# Two helices on a sheet: recognizing a subtilisin inhibitor domain

A phenylalanine lies on the face of a β-sheet, with a methionine and a valine nearby and charged side chains at the rim. It belongs to the target, a subtilisin inhibitor domain-containing protein from Planobispora, whose partner here is a helical minibinder of 94 residues. All complexes are computer models, and all binding outcomes are predictions drawn from them rather than measurements.

Target sequence: MRRLLVLAAATPLLLSGTASAATPSSPHRAPAPDRAFMLAVADDNQDLLTGRYAVLQCDPPGGTHRKGTKSCEALEKARGNPAAIARDRNRSCTTEYKPVKAFAVGTWDGENIIFEHTYGNFCAMLAATGPLFDF

Starting binder: LDDLFDDEDDSPEDVFQKMIILMYRSRKQKASSSSSISPELIEELYDLIFEGARLMISYAANGSSEESEEEFRRKFEDLKRRTKEALERVRRSQ

Predicted structure:
């Protein structure tokens, strides 16, 4: 009469899903990164046609951005929002008016982010956004 | 906006620059206009632009094999075509 209790080991048939047939025989690309931006800076307050452009990936850092690691650190502290980057109040900038536009479009942890701002000069942009637009 | 994608020989970098310009111009139009473009069509344009951004980021991450470059070009040509069709609908709806 007590041998039926062992039948409840319905158990481990779940483990039949252990066929780790992770044979990478199918060619496929890595999925798009969850933390990434297209960035632009235009130095003369005109259309972005004359601007500079960078691709930034975070976690891991990558893309074309020459200061990508530090830019990702700044964005991490700001939870992916360029507008929330801590301002460098110790940076000494002139008041010369030579406007620069900064533009970013990207994703951060499944959220689409758009950022646009015009700064009075390049130094003011660096003070506000750190290395993010320094490319 | 619709003249932005008239070049058929655009490099991937040229397409990337044009996608950023489109996003920037679309934001300025949205901020200054209260009415003429439906919210659904604006959202469709943003989805196309973010798809382009993800495609460019993925391409940059995967390096430059001949196979990956051909796949990238095909996907960007399709994206460019869909973007032009969406922009044409914007023009007709105004």
């Amino acid at each position: 009469m007590r041998r039926l209790l062992v039948l409840a080991a319905a158990t481990p048939l779940l483990l039949s899903g252990t066929a780790s047939a992770a044979t990478p025989s199918s060619p496929h690309r890595a999925p798009a990164p969850d933390r990434a931006f297209m960035l632009a800076v235009a130095d003369d307050n005109q259309d972005l046609l004359t601007g500079r452009y960078a691709v930034l990936q975070c976690d891991p850092p990558g893309g074309t951005h020459r200061k990508g690691t530090k830019s990702c650190e700044a964005l991490e502290k700001a939870r992916g929002n360029p507008a929330a980057i801590a301002r460098d109040r110790n940076r000494s900038c002139t008041t010369e008016y030579k406007p620069v536009k900064a533009f970013a479009v990207g994703t951060w942890d499944g959220e689409n982010i758009i950022f646009e701002h015009t700064y009075g000069n390049f130094c003011a942009m660096l003070a506000a956004t750190g290395p993010l637009f320094d490319f | 906006l619709d003249d932005l994608f008239d070049d058929e020989d655009d490099s991937p970098e040229d397409v990337f620059q044009k996608m950023i310009i489109l996003m920037y111009r679309s934001r300025k139009q949205k901020a200054s206009s209260s009415s003429s473009i439906s919210p659904e069509l604006i959202e469709e344009l943003y989805d196309l632009i973010f798809e382009g951004a993800r495609l460019m980021i993925s391409y940059a991450a995967n390096g430059s094999s001949e196979e990956s470059e051909e796949e990238f070009r095909r996907k960007f040509e399709d994206l460019k075509r869909r973007t032009k069709e969406a922009l044409e609908r914007v023009r007709r709806s105004q």

That phenylalanine is the target's Phe103, and the binder's first two helices lie across its sheet. Each round mutates the reference, meaning the best binder so far.

## The second helix and its neighbors

Round 1 combines F16M, M23P, F50H and R54K. In the reference, Phe16 touches the target's Met38 and Val55, Met23 its Phe103, Val105 and Ile114, and Phe50 its Val105, Gly106, Asn112 and Ile114, while Arg54 hydrogen-bonds to its Asn112. Compared with the reference, the variant is predicted to bind worse. No reliable pose emerges. Proline may disrupt the first helix, but any of the four could contribute.

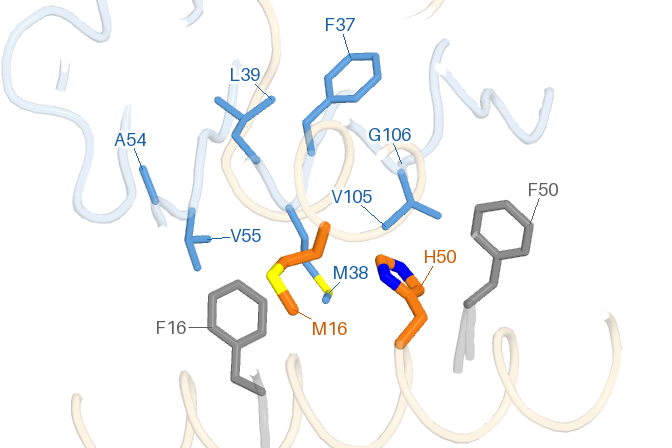
F50H and F16M laid onto the earlier pose near target Met38, Val55 and Val105, with old side chains gray, new ones orange and target residues blue. Only one of the repeated predictions is pictured each time, with dashes for its possible hydrogen bonds; only those that persist from model to model count as bonds in the text.

Round 2 makes Y46E and M56A. Tyr46 rests on the target's Ile114, and Met56 has no lasting contact. This binder is expected to hold the target better and becomes the reference. The pose shifts, Glu46 makes no stable contact, and Ala56 meets the target's Met38. Shedding bulk may let the helix settle, though the two effects cannot be separated.

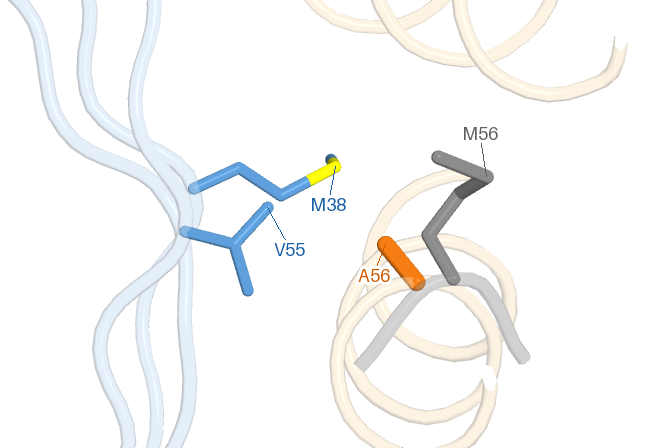
M56A beside target Met38 and Val55.

Round 3 pairs I21F with F50Q. Ile21 touches the target's Leu48 and Leu49, and Phe50 its Val105, Asn112, Ile113 and Ile114. The prediction against the reference is weaker binding. In a shifted pose, Phe21 keeps only Leu49, Gln50 loses both isoleucines, and the salt bridge from binder Arg25 to target Asp47 disappears. Poorer nonpolar packing at either position could be responsible.

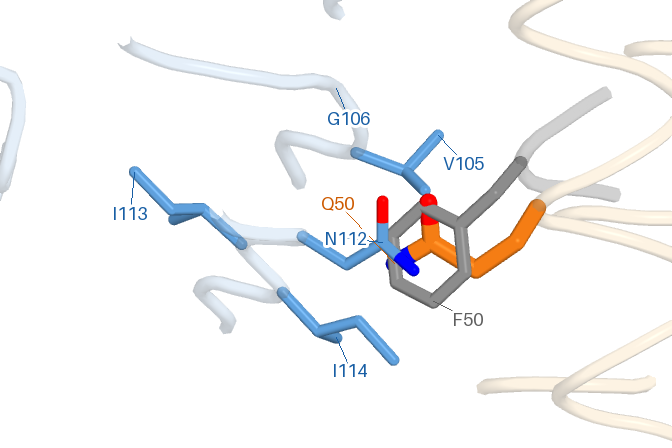
F50Q near target Val105, Asn112, Ile113 and Ile114.

Round 4 tests A60Y, at an alanine that just grazes the target's Val55 and Gly63. With this mutation, predicted binding is enhanced, and the variant becomes the reference. Tyr60 lies against the target's Val55 and Thr64, so the ring probably fills space that a methyl group leaves empty.

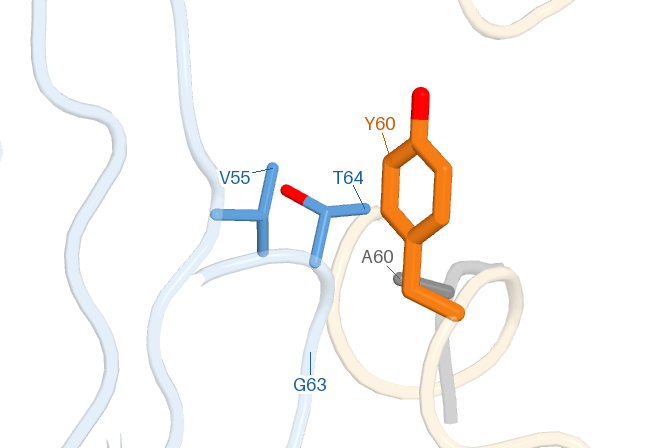
A60Y with target Val55, Gly63 and Thr64.

Round 5 joins F50M and A61Q. Phe50 covers the target's Val105, Asn112 and Ile114, and Ala61 brushes its Gln57. Set against the reference, the variant is computed to bind worse. Met50 keeps those partners and adds the target's Gly106, and Gln61 hydrogen-bonds to Gln57. However, the pose moves, drawing binder Ile20 off the target's Met38 and Tyr53 and binder Met23 off its Val105, which may outweigh the gains.

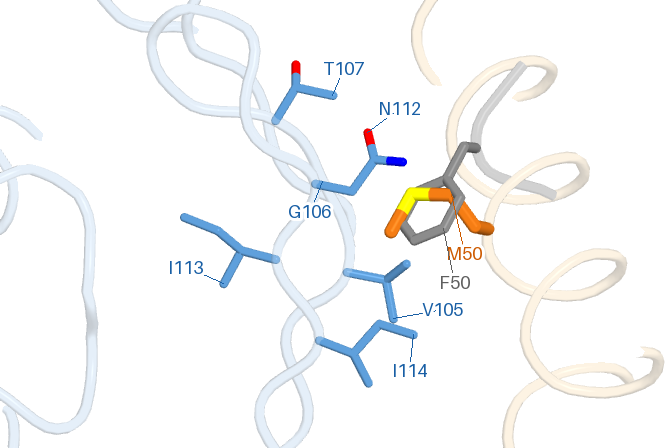
F50M near target Val105, Gly106, Asn112 and Ile114.

Round 6 applies F50M alone, at the ring covering the target's Val105, Asn112 and Ile114. The binder is predicted to hold far less well than the reference. Met50 gains Gly106 but loses Ile114, and binder Arg25 loses its salt bridge. Methionine is nonpolar too, but a flexible chain probably braces this patch less well than a flat ring.

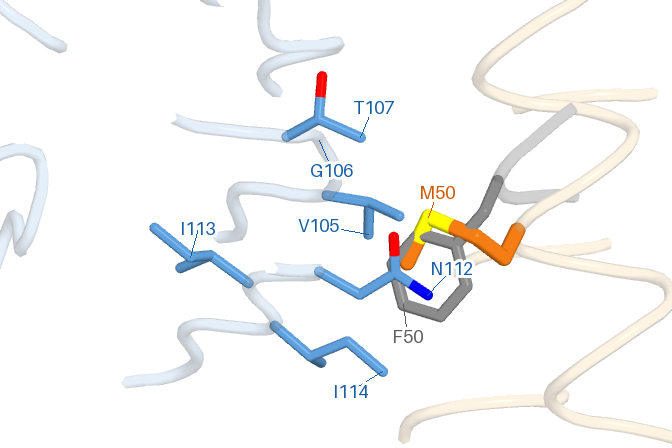
F50M alone, with target Val105, Asn112 and Ile114.

## The first helix and the Phe103 patch

Round 7 brings together I20V, R25E, R27G and A53S. Ile20 touches the target's Met38, Tyr53 and Phe103, Arg25 pairs with its Asp47, Arg27 leans on its Ile114, and Ala53 meets its Met38. The forecast is much weaker binding than the reference, and no pose is dependable. Glu25 would face a like charge and glycine tends to loosen helices, but neither effect is isolated.

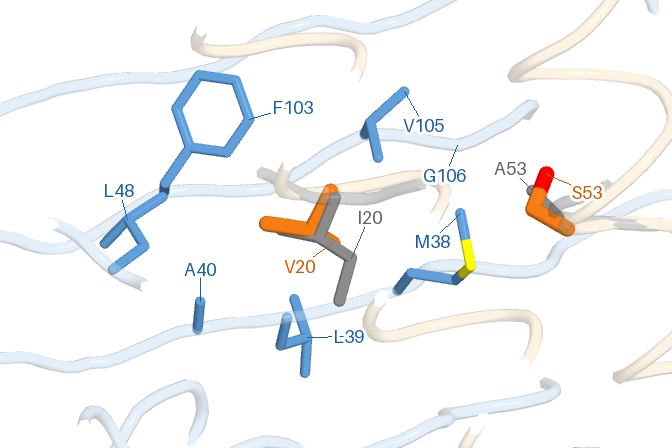
I20V and A53S laid onto the earlier pose near target Met38, Phe103 and Val105.

Round 8 makes Y24M, R25G, F50A and Y60L. Tyr24 lies among the target's Leu48, Lys101, Phe103 and Glu116, Arg25 pairs with its Asp47, Phe50 covers the patch around its Val105, and Tyr60 meets its Val55 and Thr64. With these mutations, predicted binding falls sharply. The model finds no convincing placement, plausibly because three rings and a salt bridge go at once.

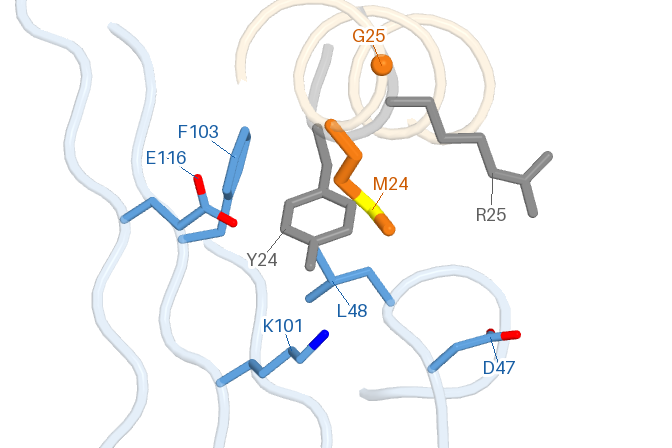
Y24M and R25G with target Asp47, Leu48, Lys101 and Phe103.

Round 9 pairs E13V with Y24L. Glu13 has no lasting contact, whereas Tyr24 touches the target's Leu48, Lys101, Phe103 and Glu116. Weighed against the reference, the variant is predicted to bind far worse. Val13 finds no partner, and Leu24 keeps only Leu48 and Phe103, which casts suspicion on the lost tyrosine.

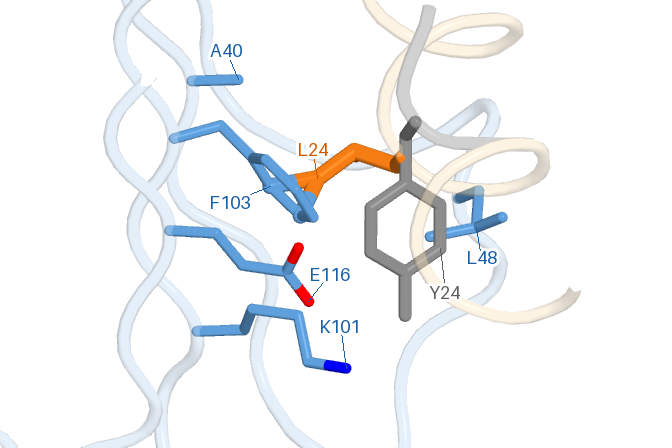
Y24L near target Leu48, Lys101, Phe103 and Glu116.

Round 10 tests Y24L alone, replacing the ring that spans those same four target residues. This binder is expected to hold far less well than the reference. The pose shifts, and leucine again misses the target's Lys101 and Glu116. Tyrosine probably suits this spot because its long ring and polar tip serve both the nonpolar floor and the charged rim.

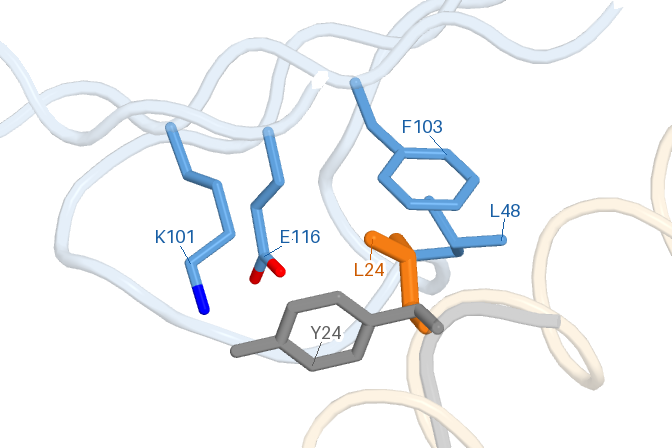
Y24L alone, with target Leu48, Lys101, Phe103 and Glu116.

Round 11 combines Y24F, R27K, F50N and A53V. Tyr24 sits by the target's Phe103, Arg27 on its Ile114, Phe50 around its Val105, and Ala53 on its Met38. The prediction is much weaker binding than the reference, without a trustworthy pose. Since Phe50 changes too, along with two other residues, the result cannot show what the hydroxyl of Tyr24 is worth.

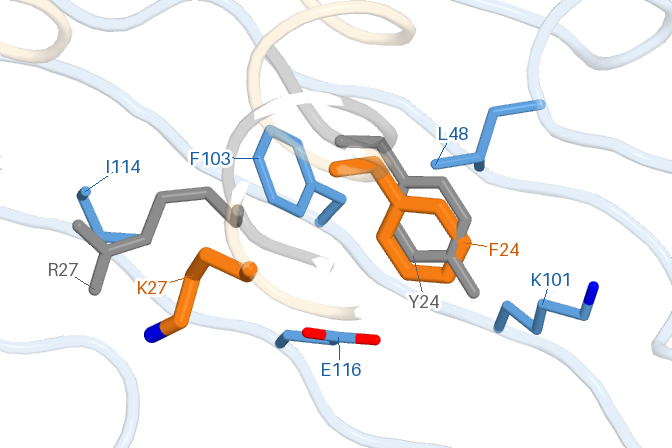
Y24F and R27K near target Lys101, Phe103, Ile114 and Glu116.

## The Tyr53 and Val55 side of the sheet

Round 12 introduces Q17F, A56L, I57Q and Y60R. Gln17 rests on the target's Tyr53. Ala56, Ile57 and Tyr60 all touch its Val55, and also its Met38, its Ala36 and Gln57, and its Thr64, respectively. With these mutations, predicted binding is greatly reduced. The pose shifts, and although Phe17 adds the target's Ala40, Leu48 and Leu49, none of the other three packs properly on Val55. Uncovering that valine is a plausible cost.

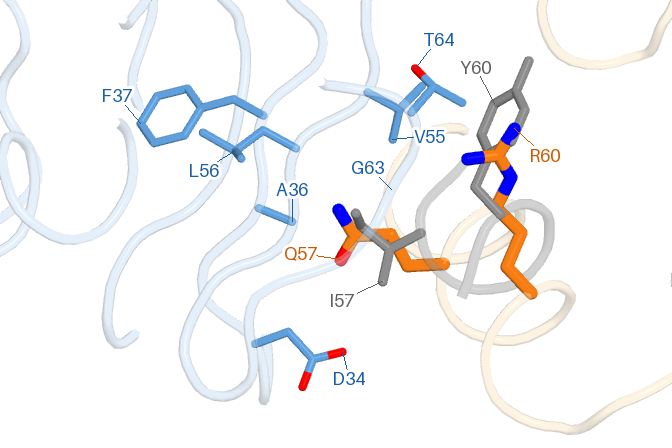
I57Q and Y60R near target Ala36, Val55 and Thr64.

Round 13 pairs Q17Y with G52N. Gln17 touches the target's Tyr53, and Gly52 skims its Met38. Compared with the reference, the variant is computed to bind worse. Asn52 has no steady partner, while Tyr17 adds the target's Ala40, Ala42, Leu48 and Gly51. As in round 12, the pose shifts, binder Ile20 leaves the target's Tyr53, and binder Met23 leaves its Phe103 and Val105. A ring at position 17 may lever the helix away from its central contacts, though neither round tests it alone.

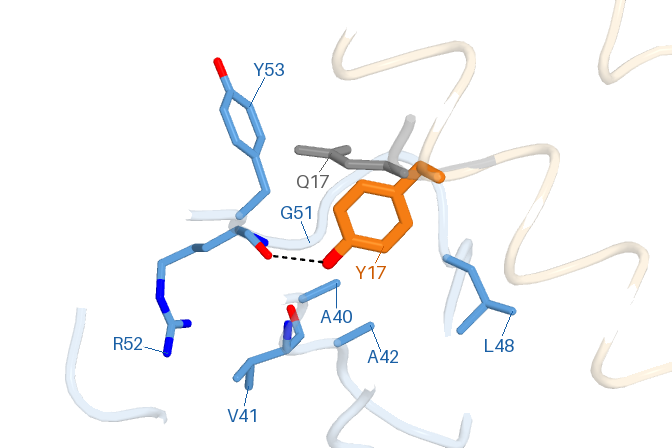
Q17Y near target Ala40, Leu48 and Tyr53, with the old binder laid onto the new pose.

## Around Val105 and Gln57

Round 14 combines Y24L and F50M, replacing the rings on the target's Phe103 and Val105 patches. The binder is predicted to hold less well than the reference, though the drop is smaller than for either mutation alone. In a shifted pose, Leu24 retains the target's Lys101 and Met50 its Ile114, while binder Arg25 loses its salt bridge. Repositioning may soften the losses, so they do not simply add.

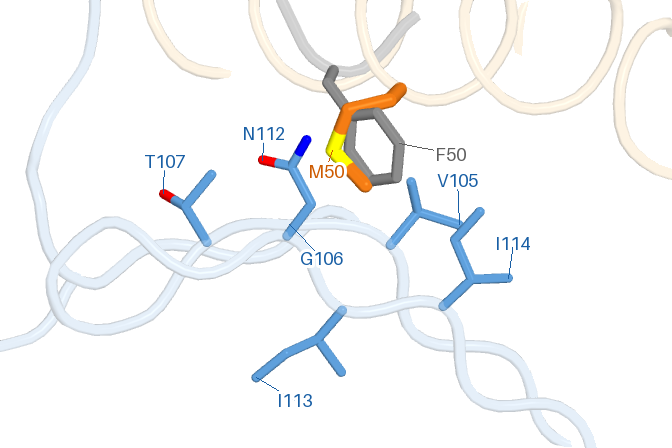
F50M in the double mutant, near target Val105, Asn112 and Ile114.

Round 15 makes S32A, S33G, I49V and R92A. Only Ile49 reaches the target, lightly touching its Met38 and Val105. The forecast is stronger binding, and this variant becomes the reference. Val49 packs against Val105, while the other three remain without stable contacts. The shorter branch may fit more snugly, but indirect effects of the other mutations are possible.

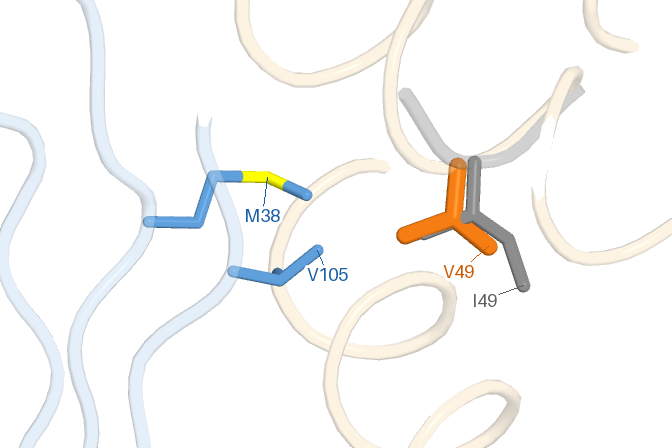
I49V with target Met38 and Val105.

Round 16 pairs A61Q with E77K. Ala61 grazes the target's Gln57, and Glu77, on the third helix, has no steady contact. With these mutations, predicted binding is about maintained, and the reference stays. Gln61 packs against and hydrogen-bonds to Gln57, and Lys77 finds no partner. Binder Lys28 comes near the target's Lys101, a repulsion that might offset the new bond.

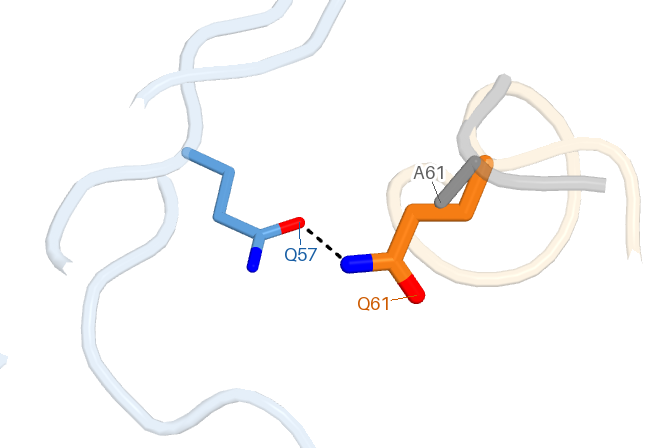
A61Q beside target Gln57.

Round 17 combines V15F and A61Q. Val15 has no lasting contact, and Ala61 skims the target's Gln57. Set against the reference, the variant is predicted to bind better and takes its place. Gln61 again hydrogen-bonds to Gln57, as two amides readily can, while Phe15 makes no steady contact. Since the bond also forms in round 16, it does not by itself explain the gain.

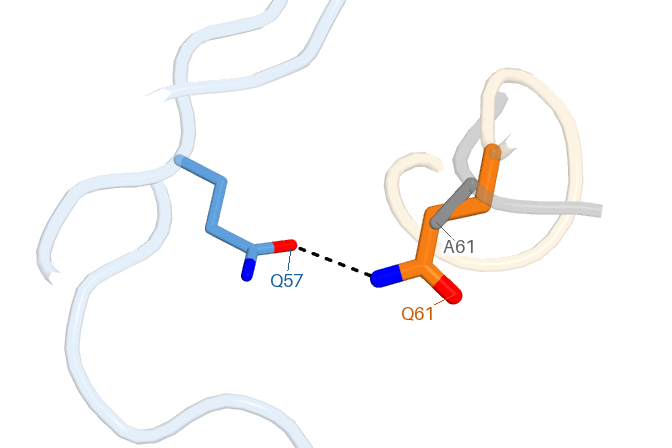
A61Q, here combined with V15F, beside target Gln57.

Round 18 tests F50W, where Phe50 covers the target's Val105, Gly106, Asn112 and Ile114. This binder is expected to hold less well than the reference. Trp50 keeps all four and adds the target's Ile113, but binder Val49 loses Val105. The larger ring may crowd a patch that phenylalanine already fits.

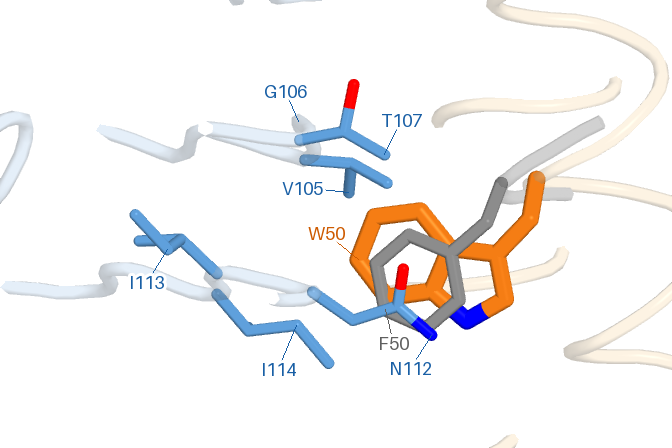
F50W with target Val105, Gly106, Asn112, Ile113 and Ile114.

## The whole interface

The best design is the round 17 variant, carrying V15F, S32A, S33G, Y46E, I49V, M56A, A60Y, A61Q and R92A. Its modelled interface is confident, and it is predicted to bind far better than the starting binder.

Final binder: LDDLFDDEDDSPEDFFQKMIILMYRSRKQKAAGSSSISPELIEELEDLVFEGARLAISYYQNGSSEESEEEFRRKFEDLKRRTKEALERVRASQ

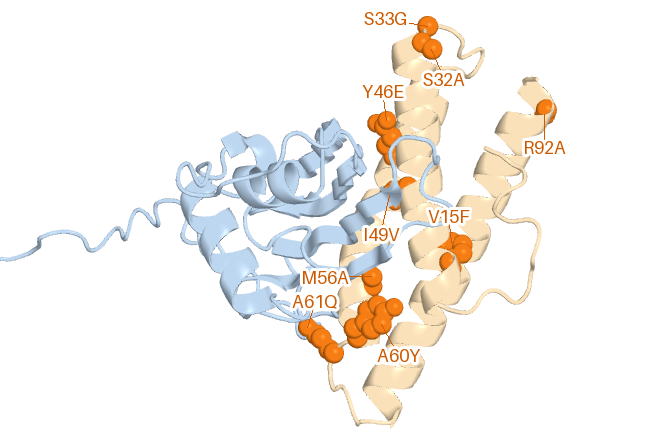
The final complex, with the target pale blue, the binder pale orange and side chains that differ from the start as orange spheres.

The predictions favor three aromatic side chains on the binder, each supported by single mutations. Tyr24 spans the target's Leu48, Phe103, Lys101 and Glu116, and hydrogen-bonds to Lys101 in the final model. Phe50 covers the target's Val105, Asn112 and Ile114, where both methionine and tryptophan fare worse. Tyr60 reaches the target's Val55 and Thr64.

Between the rings, the favored design keeps nonpolar Ile20, Ile21, Met23 and Ile57, with compact Val49, Ala53 and Ala56 close to the sheet. At the rim, binder Arg25 and Lys28 pair with the target's Asp47 and Glu116, and binder Gln61 bonds to its Gln57. None of these positions is tested alone, so their case is less certain.

The predictions argue against trading the rings at 24 and 50 for aliphatic chains. More tentatively, they disfavor proline or glycine along the first helix's contact face, an acid facing the target's Asp47, polar replacements over its Val55, and bulk at position 17 that gains peripheral contacts at the expense of central packing.